The target is the hybrid sensory histidine kinase BarA from Rosistilla.

Target sequence: MNEEHSLRFANALKRLSGDAELLTAMASIVSDDAPEIVTELETQLQAGDTTAIVAAAHKLKGMCSTFEEGHPVSLLEDVIHSARGGAVDEARITYSRCAPEIHELLQEIANLRDG

Starting antibody Fv, numbered sequentially along each chain: VH: EVQLVESGAEVKKPGSSVKVSCKASGGIFSHFMISWVRQAPGQGLEWMGRILIIFDATRYAQKFQGRVTITADESTSTAYMELSSLRSEDTAVYYCARLGFYDGQFFMAYWGQGTTVTVSS VL: QSALTQPASVSGSLGQSVTISCTGTSSDIGGYNGVSWYQQHPGKAPNLMIYDSNRASGVSNRFSGSKSGNTASLTISGLQAEDEADYYCSSLLRSKVFVFGGGTKLTVL

Here is the predicted structure of the unmutated complex.
């Protein structure tokens, strides 16, 4: 992991007690697993299945939150909250606001693995 | 030192389910990746799936997709593997293993003692 | 079928050296990014011996791992009776599935 990557994820590294090898291992797992979870979340947002929306958004938030606790990951909590309340259209709007930045974050995580 | 202690042997009927436990110690449990590997009598090792506990993130071998569920309970530092719709060919020793990571490679660094599951009518 | 190919058995005399091969297969599996080796005595759990070219903690320097092309090798020098066991190679494939080789039974003569 190079110096520029360690600066971007400095808080994540701190939460792992400075274990850069563990952070890189986790980045590898997120890069492998997150794309299919994103696809599932987007599919279920289209379908309006609130239980499935909550499940997929929870998984995605959990994976990303190690790397970023704030925006855009914090908006996934709002997607979850809206879907739990039955407000599917609000969940869709919230997701549309964060989706490009979620994809950008996932790319940054993949770059961390690759160096 | 990481130690993995598995639950005791099980005898099951076809069509039932089994849930094997793997209690871990010697580290930060939420940081563990746990794999499950089985070995039928006289056969080789067969990977079933893994969980990265901090994310509750699972991946299963295609052969077991739909029949296997891997979970973890952080409060008891215990991972579980549940295999459903048991058949006689599921008779095996079931191992849990904690994954290590080095230089882009994952490997099974620490192993449980194994749990024998016998499926017979 | 395993994606990693090992000979079913190898043998060697006390004090000699043996090499166990592990060959990655077709581009559909994408090869491997390093191989780990496990020793298993009868009735026991497997033990990690080698990851890539590194020995696991407590493993004798008689054990070494190497790689050339799509083939990884475990070499055991100065064979001792306790080396008689099954040996498995393993790797994480591009599809993010762990695979094991079929295993090699080492007999010490």
């Amino acid at each position: 992991m190079n110096e520029e990557h360690s600066l971007r994820f400095a808080n994540a590294l701190k939460r792992l007690s400075g274990d850069a090898e563990l952070l890189t291992a986790m980045a590898s797992i997120v890069s492998d697993d997150a794309p299919e979870i994103v696809t599932e979340l987007e599919t279920q947002l289209q379908a309006g299945d609130t239980t499935a929306i909550v499940a997929a958004a929870h998984k995605l938030k959990g994976m990303c939150s190690t790397f970023e606790e704030g925006h855009p990951v914090s908006l996934l909590e709002d997607v979850i909250h809206s879907a739990r309340g039955g407000a599917v259209d609000e969940a869709r709007i919230t997701y549309s606001r964060c989706a490009p930045e979620i994809h950008e974050l996932l790319q940054e995580i993949a770059n961390l693995r690759d160096g | 030192e990481v130690q993995l202690v598995e639950s005791g042997a099980e005898v099951k009927k076809p069509g039932s389910s089994v849930k094997v436990s793997c209690k871990a110690s010697g580290g930060i449990f939420s940081h563990f990746m746990i794999s499950w590997v089985r070995q039928a009598p006289g056969q080789g090792l067969e990977w079933m799936g893994r969980i990265l506990i901090i994310f509750d993130a699972t991946r299963y071998a295609q052969k077991f997709q739909g029949r296997v569920t891997i979970t973890a309970d952080e409060s008891t530092s215990t991972a579980y593997m549940e295999l459903s719709s048991l058949r006689s060919e599921d008779t095996a020793v079931y191992y849990c293993a904690r994954l290590g990571f080095y230089d882009g490679q994952f490997f099974m660094a620490y192993w449980g003692q194994g749990t024998t599951v016998t499926v017979s009518s | 079928q395993s994606a990693l190919t090992q000979p079913a058995s190898v043998s060697g005399s006390l004090g000699q050296s043996v090499t166990i091969s592990c060959t990655g297969t077709s581009s559909d599996i994408g090869g491997y990014n390093g191989v780990s080796w496990y020793q298993q005595h009868p009735g026991k759990a497997p033990n990690l011996m080698i990851y890539d070219s590194n020995r696991a903690s407590g493993v004798s320097n008689r054990f070494s791992g190497s790689k050339s092309g799509n083939t990884a090798s475990l070499t055991i020098s100065g064979l001792q009776a306790e080396d008689e066991a099954d040996y498995y190679c393993s790797s994480l494939l591009r599809s993010k599935v762990f695979v094991f080789g079929g295993g090699t039974k080492l007999t010490v003569l």

All structures and binding outcomes here are computed predictions, not laboratory measurements.

The first variant combines heavy F55L and heavy A57L, both in CDR-H2, and is predicted to improve binding greatly. Heavy F55 lies against target M26, V30, G62, M63 and T66, whereas the smaller leucine keeps only M26. Heavy A57 merely grazes target D33 and M63, but leucine there rests against both and also reaches I29 and V30. The loop probably covers this largely hydrophobic surface better with its bulk redistributed, though neither substitution can be credited alone. This variant becomes the incumbent, the design on which further substitutions are made.

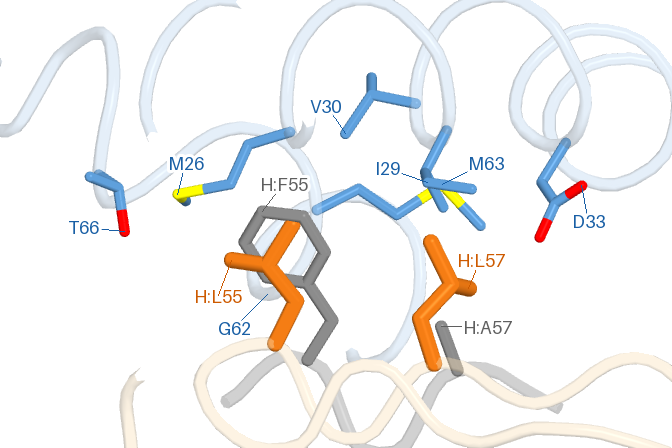
Heavy F55L and A57L beside target M26, I29, V30 and M63, with old side chains in gray, new ones in orange and target residues in blue. Dashes in these pictures mark polar contacts in a single prediction; the text follows the consensus of the predictions, so the two can differ.

Pairing heavy R50E in CDR-H2 with heavy F101T in CDR-H3 is predicted to impair binding severely. In the incumbent, heavy R50 forms a salt bridge with target D33 and touches I29, while heavy F101 covers target T24 and A25. The variant cannot be placed reliably on the target, so its contacts are unknown. An acid facing an aspartate and the loss of a broad aromatic ring are both plausible causes.

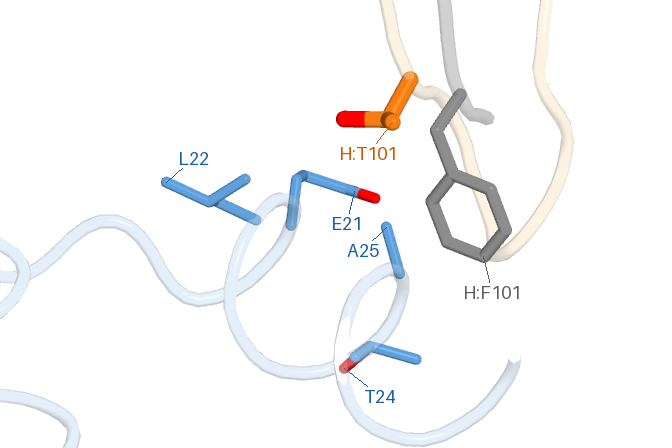
Heavy F101T with target E21, L22, T24 and A25.

Light K96A, in CDR-L3, is predicted to boost binding. The lysine's salt bridge with target D32 disappears, and the alanine settles against target I29. Its neighbours take over the polar work: light R94 now pairs with target D32, and light S95 makes a backbone hydrogen bond to D32 and a hydrogen bond to target D33. Heavy M33 and R50 lose touch with target I29. A short side chain seems to let the whole loop sit better, and the substitution is carried forward.

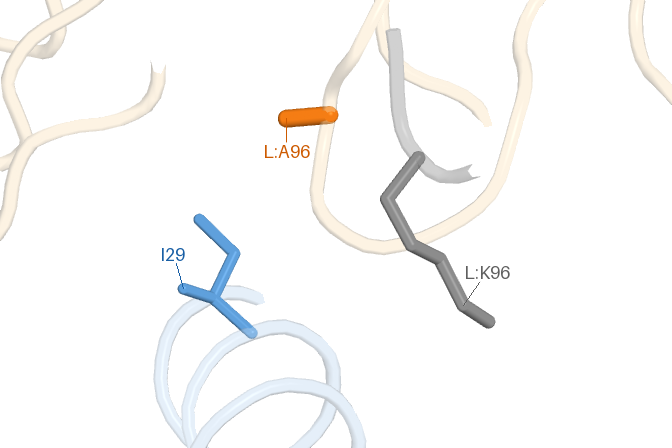
Light K96A beside target I29, with the earlier binder laid onto the new pose.

Together, heavy I54M and heavy L57K are predicted to diminish binding sharply. Heavy I54 contacts target M26 in the incumbent, and heavy L57 contacts target I29 and M63. No dependable pose emerges for the variant. Placing a charged lysine on that nonpolar surface could be costly, because it must shed water, but the methionine may share the blame. Neither is kept.

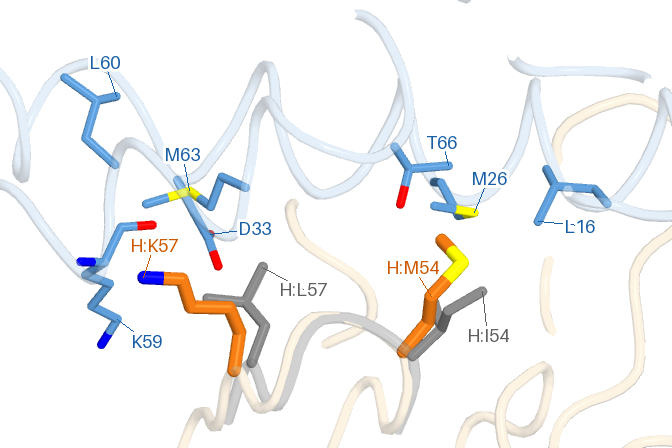
Heavy I54M and L57K, laid onto the earlier design's pose, near target M26, D33, K59 and M63.

With light S95N, predicted binding is essentially unchanged. Asparagine keeps the backbone hydrogen bond to target D32 and gives up serine's bond to D33. It adds hydrogen bonds to target D32 and the backbone of S28, and nestles against S28, I29 and D32. Meanwhile light R94 loses its salt bridge with target D32, and heavy L55 leaves target M63. The gains and losses appear to cancel, so the incumbent stays.

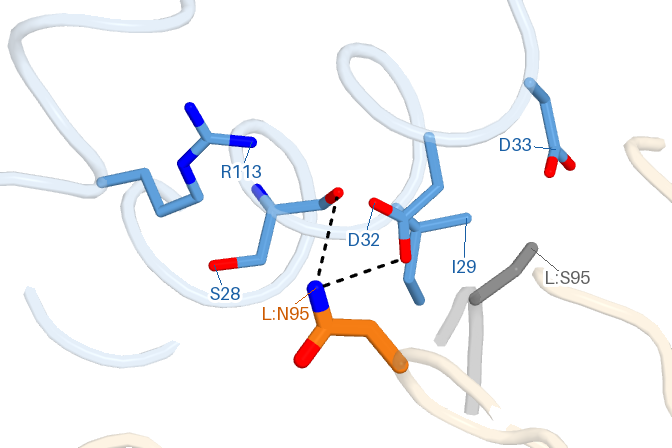
Light S95N among target S28, I29, D32 and D33.

Heavy H31R, in CDR-H1, is predicted to neither improve nor impair binding. Histidine leans on target L16 and L22. Arginine retains L22, forms a salt bridge with target D19, and hydrogen-bonds to S17 and the backbone of L16, while heavy L55 loses target M63. New polar contacts often only repay the cost of displacing water and fixing a flexible side chain, which may be the case here. Histidine is retained.

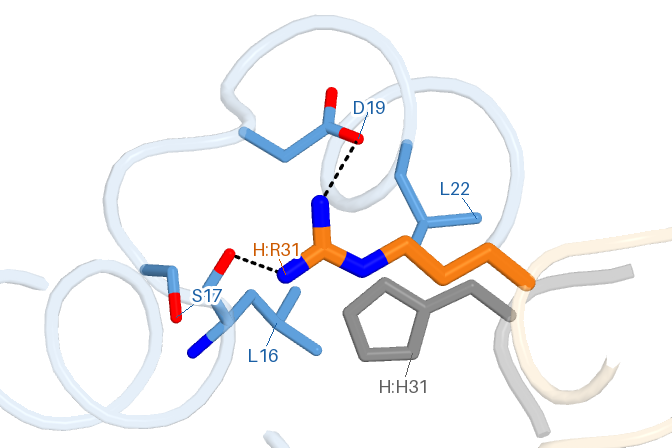
Heavy H31R with target L16, S17, D19 and L22.

The next variant carries light S95T and leaves predicted binding about where it was. Serine's hydrogen bonds to target D32 and D33 give way to close packing against S28, I29 and D32. Threonine's extra methyl group may supply enough surface contact to offset the missing bonds, but there is no gain to carry forward.

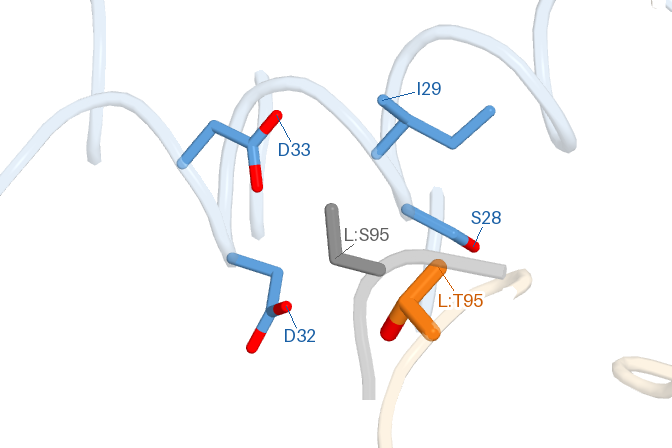
Light S95T next to target S28, I29, D32 and D33.

Heavy L57V makes no appreciable difference to predicted binding. The shorter valine still meets target M63 but no longer reaches I29. Across the interface, light R94 switches its salt bridge from target D32 to E36, and light S95 trades its bond with target D33 for contact with S28, including a hydrogen bond to that residue's backbone. A smaller aliphatic side chain apparently suffices at heavy 57, although the incumbent keeps leucine.

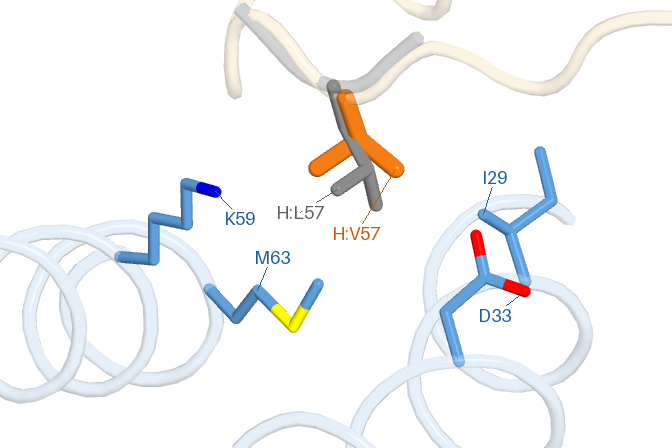
Heavy L57V near target I29, D33, K59 and M63.

A variant with heavy R50H and light R94N is predicted to impair binding greatly. The arginines form salt bridges with adjacent target acids, heavy R50 with D33 and light R94 with D32, and neither replacement holds a lasting contact. Light S95 also loses its bond to target D33, and light A96 leaves target I29, which heavy M33 now touches. Shorter, largely uncharged side chains probably cannot engage this acidic patch, though their separate effects are unresolved.

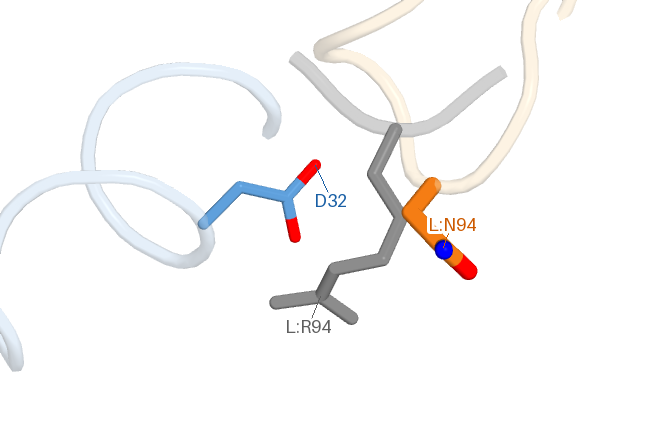
Light R94N beside target D32.

Predicted binding holds steady with heavy H31F. Phenylalanine lies against target L16 and L22 just as histidine does, so one ring seems to stand in for the other. Since arginine also fares about equally well, this position appears tolerant of quite different large side chains. The incumbent is unchanged.

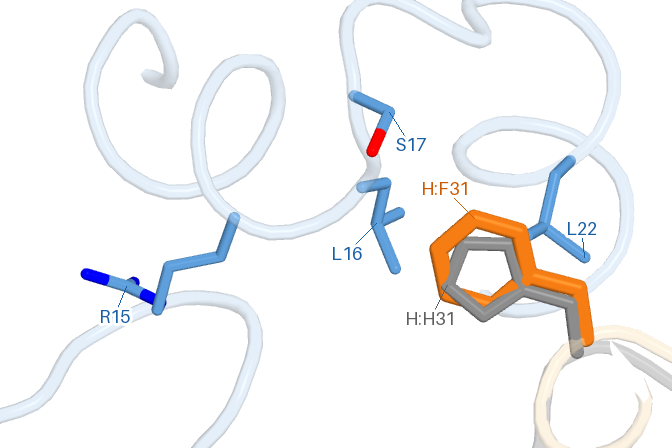
Heavy H31F alongside target R15, L16, S17 and L22.

Combining heavy R59H in CDR-H2 with light A96D is predicted to diminish binding. Heavy R59 forms salt bridges with target D33 and E36, whereas histidine finds no stable partner. Light D96 still touches target I29, and light S95 gains a hydrogen bond to target D32, but heavy L52 and L57 lose target I29 and heavy L55 loses target M63. Removing a positive charge while adding a negative one probably suits this acidic region poorly, and both substitutions are dropped.

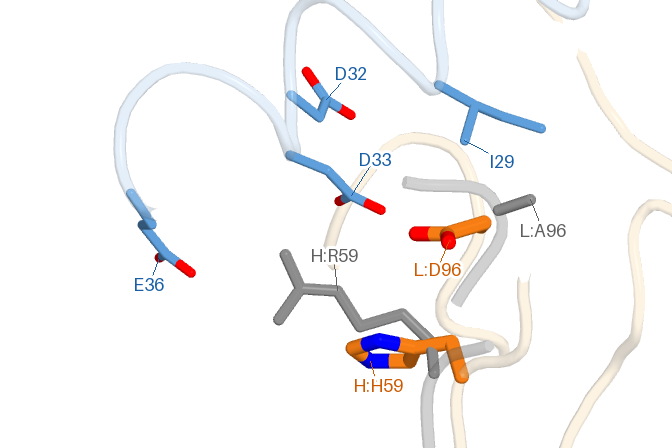
Heavy R59H and light A96D with target I29, D32, D33 and E36.

Heavy L52W in CDR-H2, together with light S95R, is predicted to impair binding severely. Tryptophan contacts target M26 and I29, as leucine does. The arginine exchanges serine's hydrogen bonds to target D32 and D33 for a salt bridge with E36. Around them, heavy I54 loses target M26, and both heavy L57 and light A96 lose target I29. The added bulk of either or both may hold neighbouring residues away from the surface.

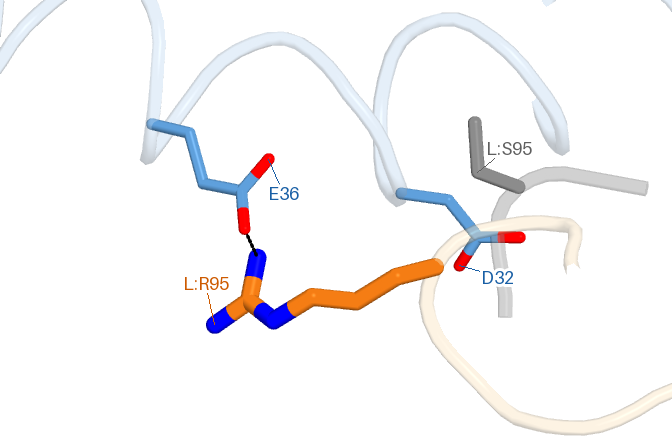
Light S95R near target D32 and E36, with the earlier binder laid onto the new pose.

Heavy I54Y, together with heavy L55I, is predicted to improve binding. Where heavy I54 touches only target M26, tyrosine spans L16, M26 and T66. Isoleucine at heavy 55 keeps target M26 but gives up M63. Heavy H31 also gains contact with target D19, while heavy L57 loses target I29. The tyrosine ring's wider reach is a likely explanation, although the pair does not isolate it. Both substitutions enter the incumbent.

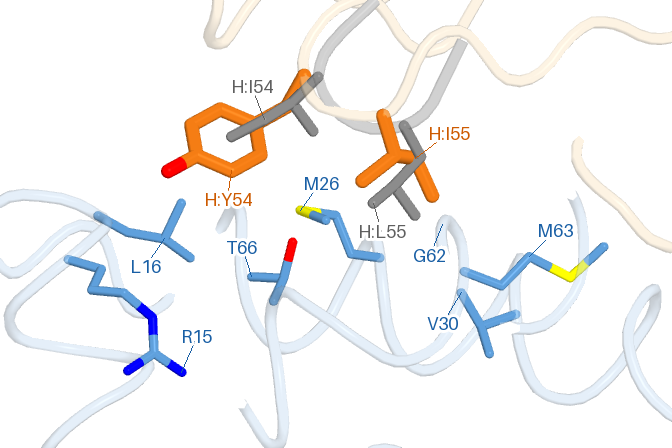
Heavy I54Y and L55I among target L16, M26, M63 and T66.

In CDR-H3, heavy F106R is predicted to diminish binding. Phenylalanine lies across target A25, S28 and I29. Arginine stays against A25 and hydrogen-bonds to its backbone and to S28, but abandons I29. Other contacts shuffle: heavy M33 gains target I29, heavy I55 gains target G62, heavy F101 trades target T24 for L22, and heavy H31 no longer presses on target D19. This stretch of helix seems to favor a flat, nonpolar cover over added hydrogen bonds, and phenylalanine stays.

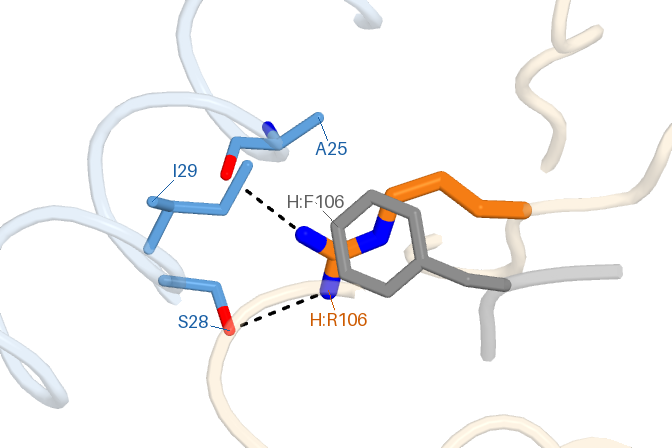
Heavy F106R against target A25, S28 and I29.

On its own, heavy R50F is predicted to impair binding. The salt bridge with target D33 is replaced by nonpolar contact with I29, and light R94 loses its hold on target D32 as well. Heavy L57 regains target I29, and heavy F101 swaps its packing on target E21 for a backbone hydrogen bond while reaching S28. These additions apparently cannot replace the charge pairs, which fits the poor showing of both earlier variants lacking heavy R50.

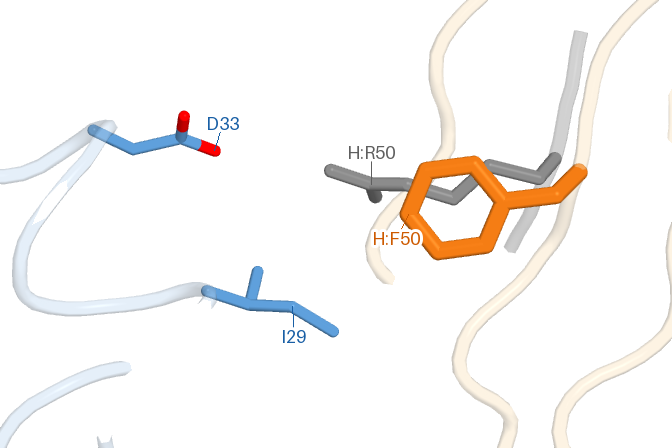
Heavy R50F beside target I29 and D33.

When heavy I55L is paired with heavy F101Y, predicted binding stays level. Leucine contacts target M26 just as isoleucine does, and tyrosine keeps the ring's contacts with target T24 and A25 while losing E21. Both conservative changes seem tolerated, though neither is adopted. Unless their effects cancel, the result also suggests that heavy Y54 matters more than heavy I55 in the earlier gain.

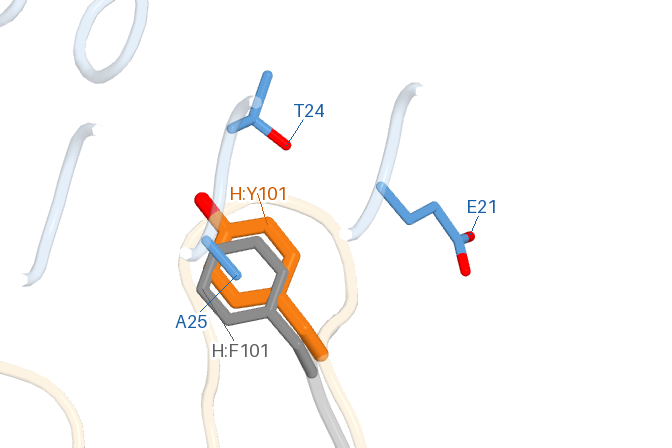
Heavy F101Y with target E21, T24 and A25.

The combination of heavy Y54R and heavy F106L is predicted to diminish binding greatly. Arginine still touches target L16 and M26, but loses T66 and brings its positive charge close to target R15. Leucine only brushes target A25 and I29, where phenylalanine covers both along with S28. The binder shifts on the target, with heavy H31 losing target D19 and heavy L52 losing target M26. Charge repulsion and thinner packing could each contribute, and the incumbent stands.

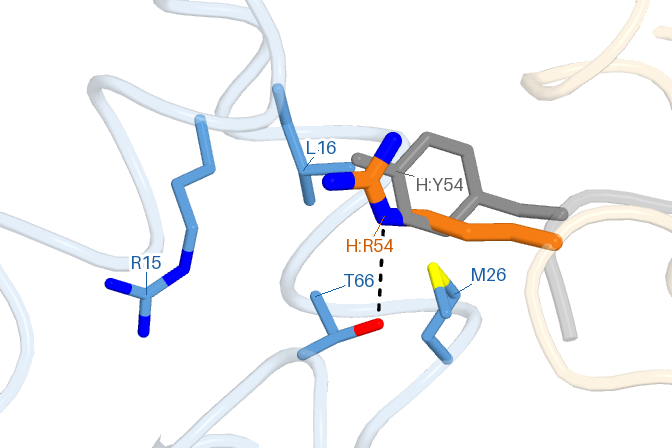
Heavy Y54R near target R15, L16, M26 and T66.

The best design overall differs from the start by heavy I54Y, F55I and A57L and light K96A. Its interface is modelled with confidence, and these substitutions together are predicted to boost binding greatly.

Final sequence: VH: EVQLVESGAEVKKPGSSVKVSCKASGGIFSHFMISWVRQAPGQGLEWMGRILIYIDLTRYAQKFQGRVTITADESTSTAYMELSSLRSEDTAVYYCARLGFYDGQFFMAYWGQGTTVTVSS VL: QSALTQPASVSGSLGQSVTISCTGTSSDIGGYNGVSWYQQHPGKAPNLMIYDSNRASGVSNRFSGSKSGNTASLTISGLQAEDEADYYCSSLLRSAVFVFGGGTKLTVL

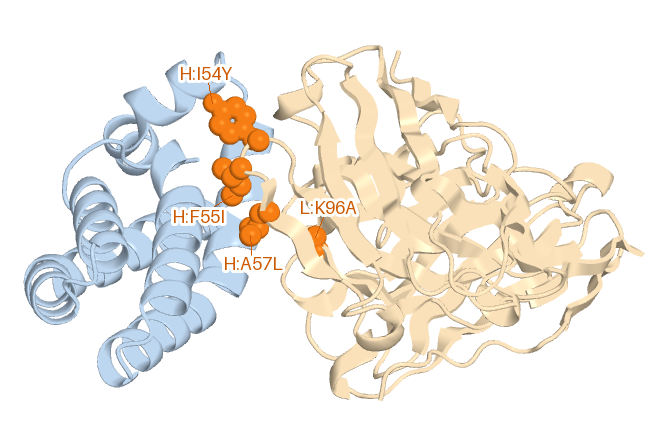
The whole final complex, with the target in pale blue, the binder in pale orange and side chains that differ from the start as orange spheres.

The predictions favor a binder that covers the target's nonpolar helical surface and meets the neighbouring acids with positive charge. In CDR-H2, that means tyrosine at heavy 54, reaching target L16, M26 and T66, and medium-sized aliphatic side chains at heavy 52, 55 and 57, against target M26, I29 and M63. In CDR-H3, aromatic rings are favored: phenylalanine or tyrosine at heavy 101 over target T24 and A25, and phenylalanine at heavy 106 over target A25, S28 and I29.

For target D32, D33 and E36, the favored partners are arginines at heavy 50, heavy 59 and light 94. Light 96 does better with a small, neutral alanine than with lysine, even though lysine makes a salt bridge. Light 95 accepts serine, threonine or asparagine, and heavy 31 accepts histidine, arginine or phenylalanine, so extra contacts at these positions need not bring stronger predicted binding.

The predictions argue against removing those arginines or putting a charge at heavy 106. With less certainty, because the evidence comes from paired substitutions, they also disfavor charges at heavy 54 and 57, acids facing the target's acidic patch, and much bulkier side chains at heavy 52 and light 95.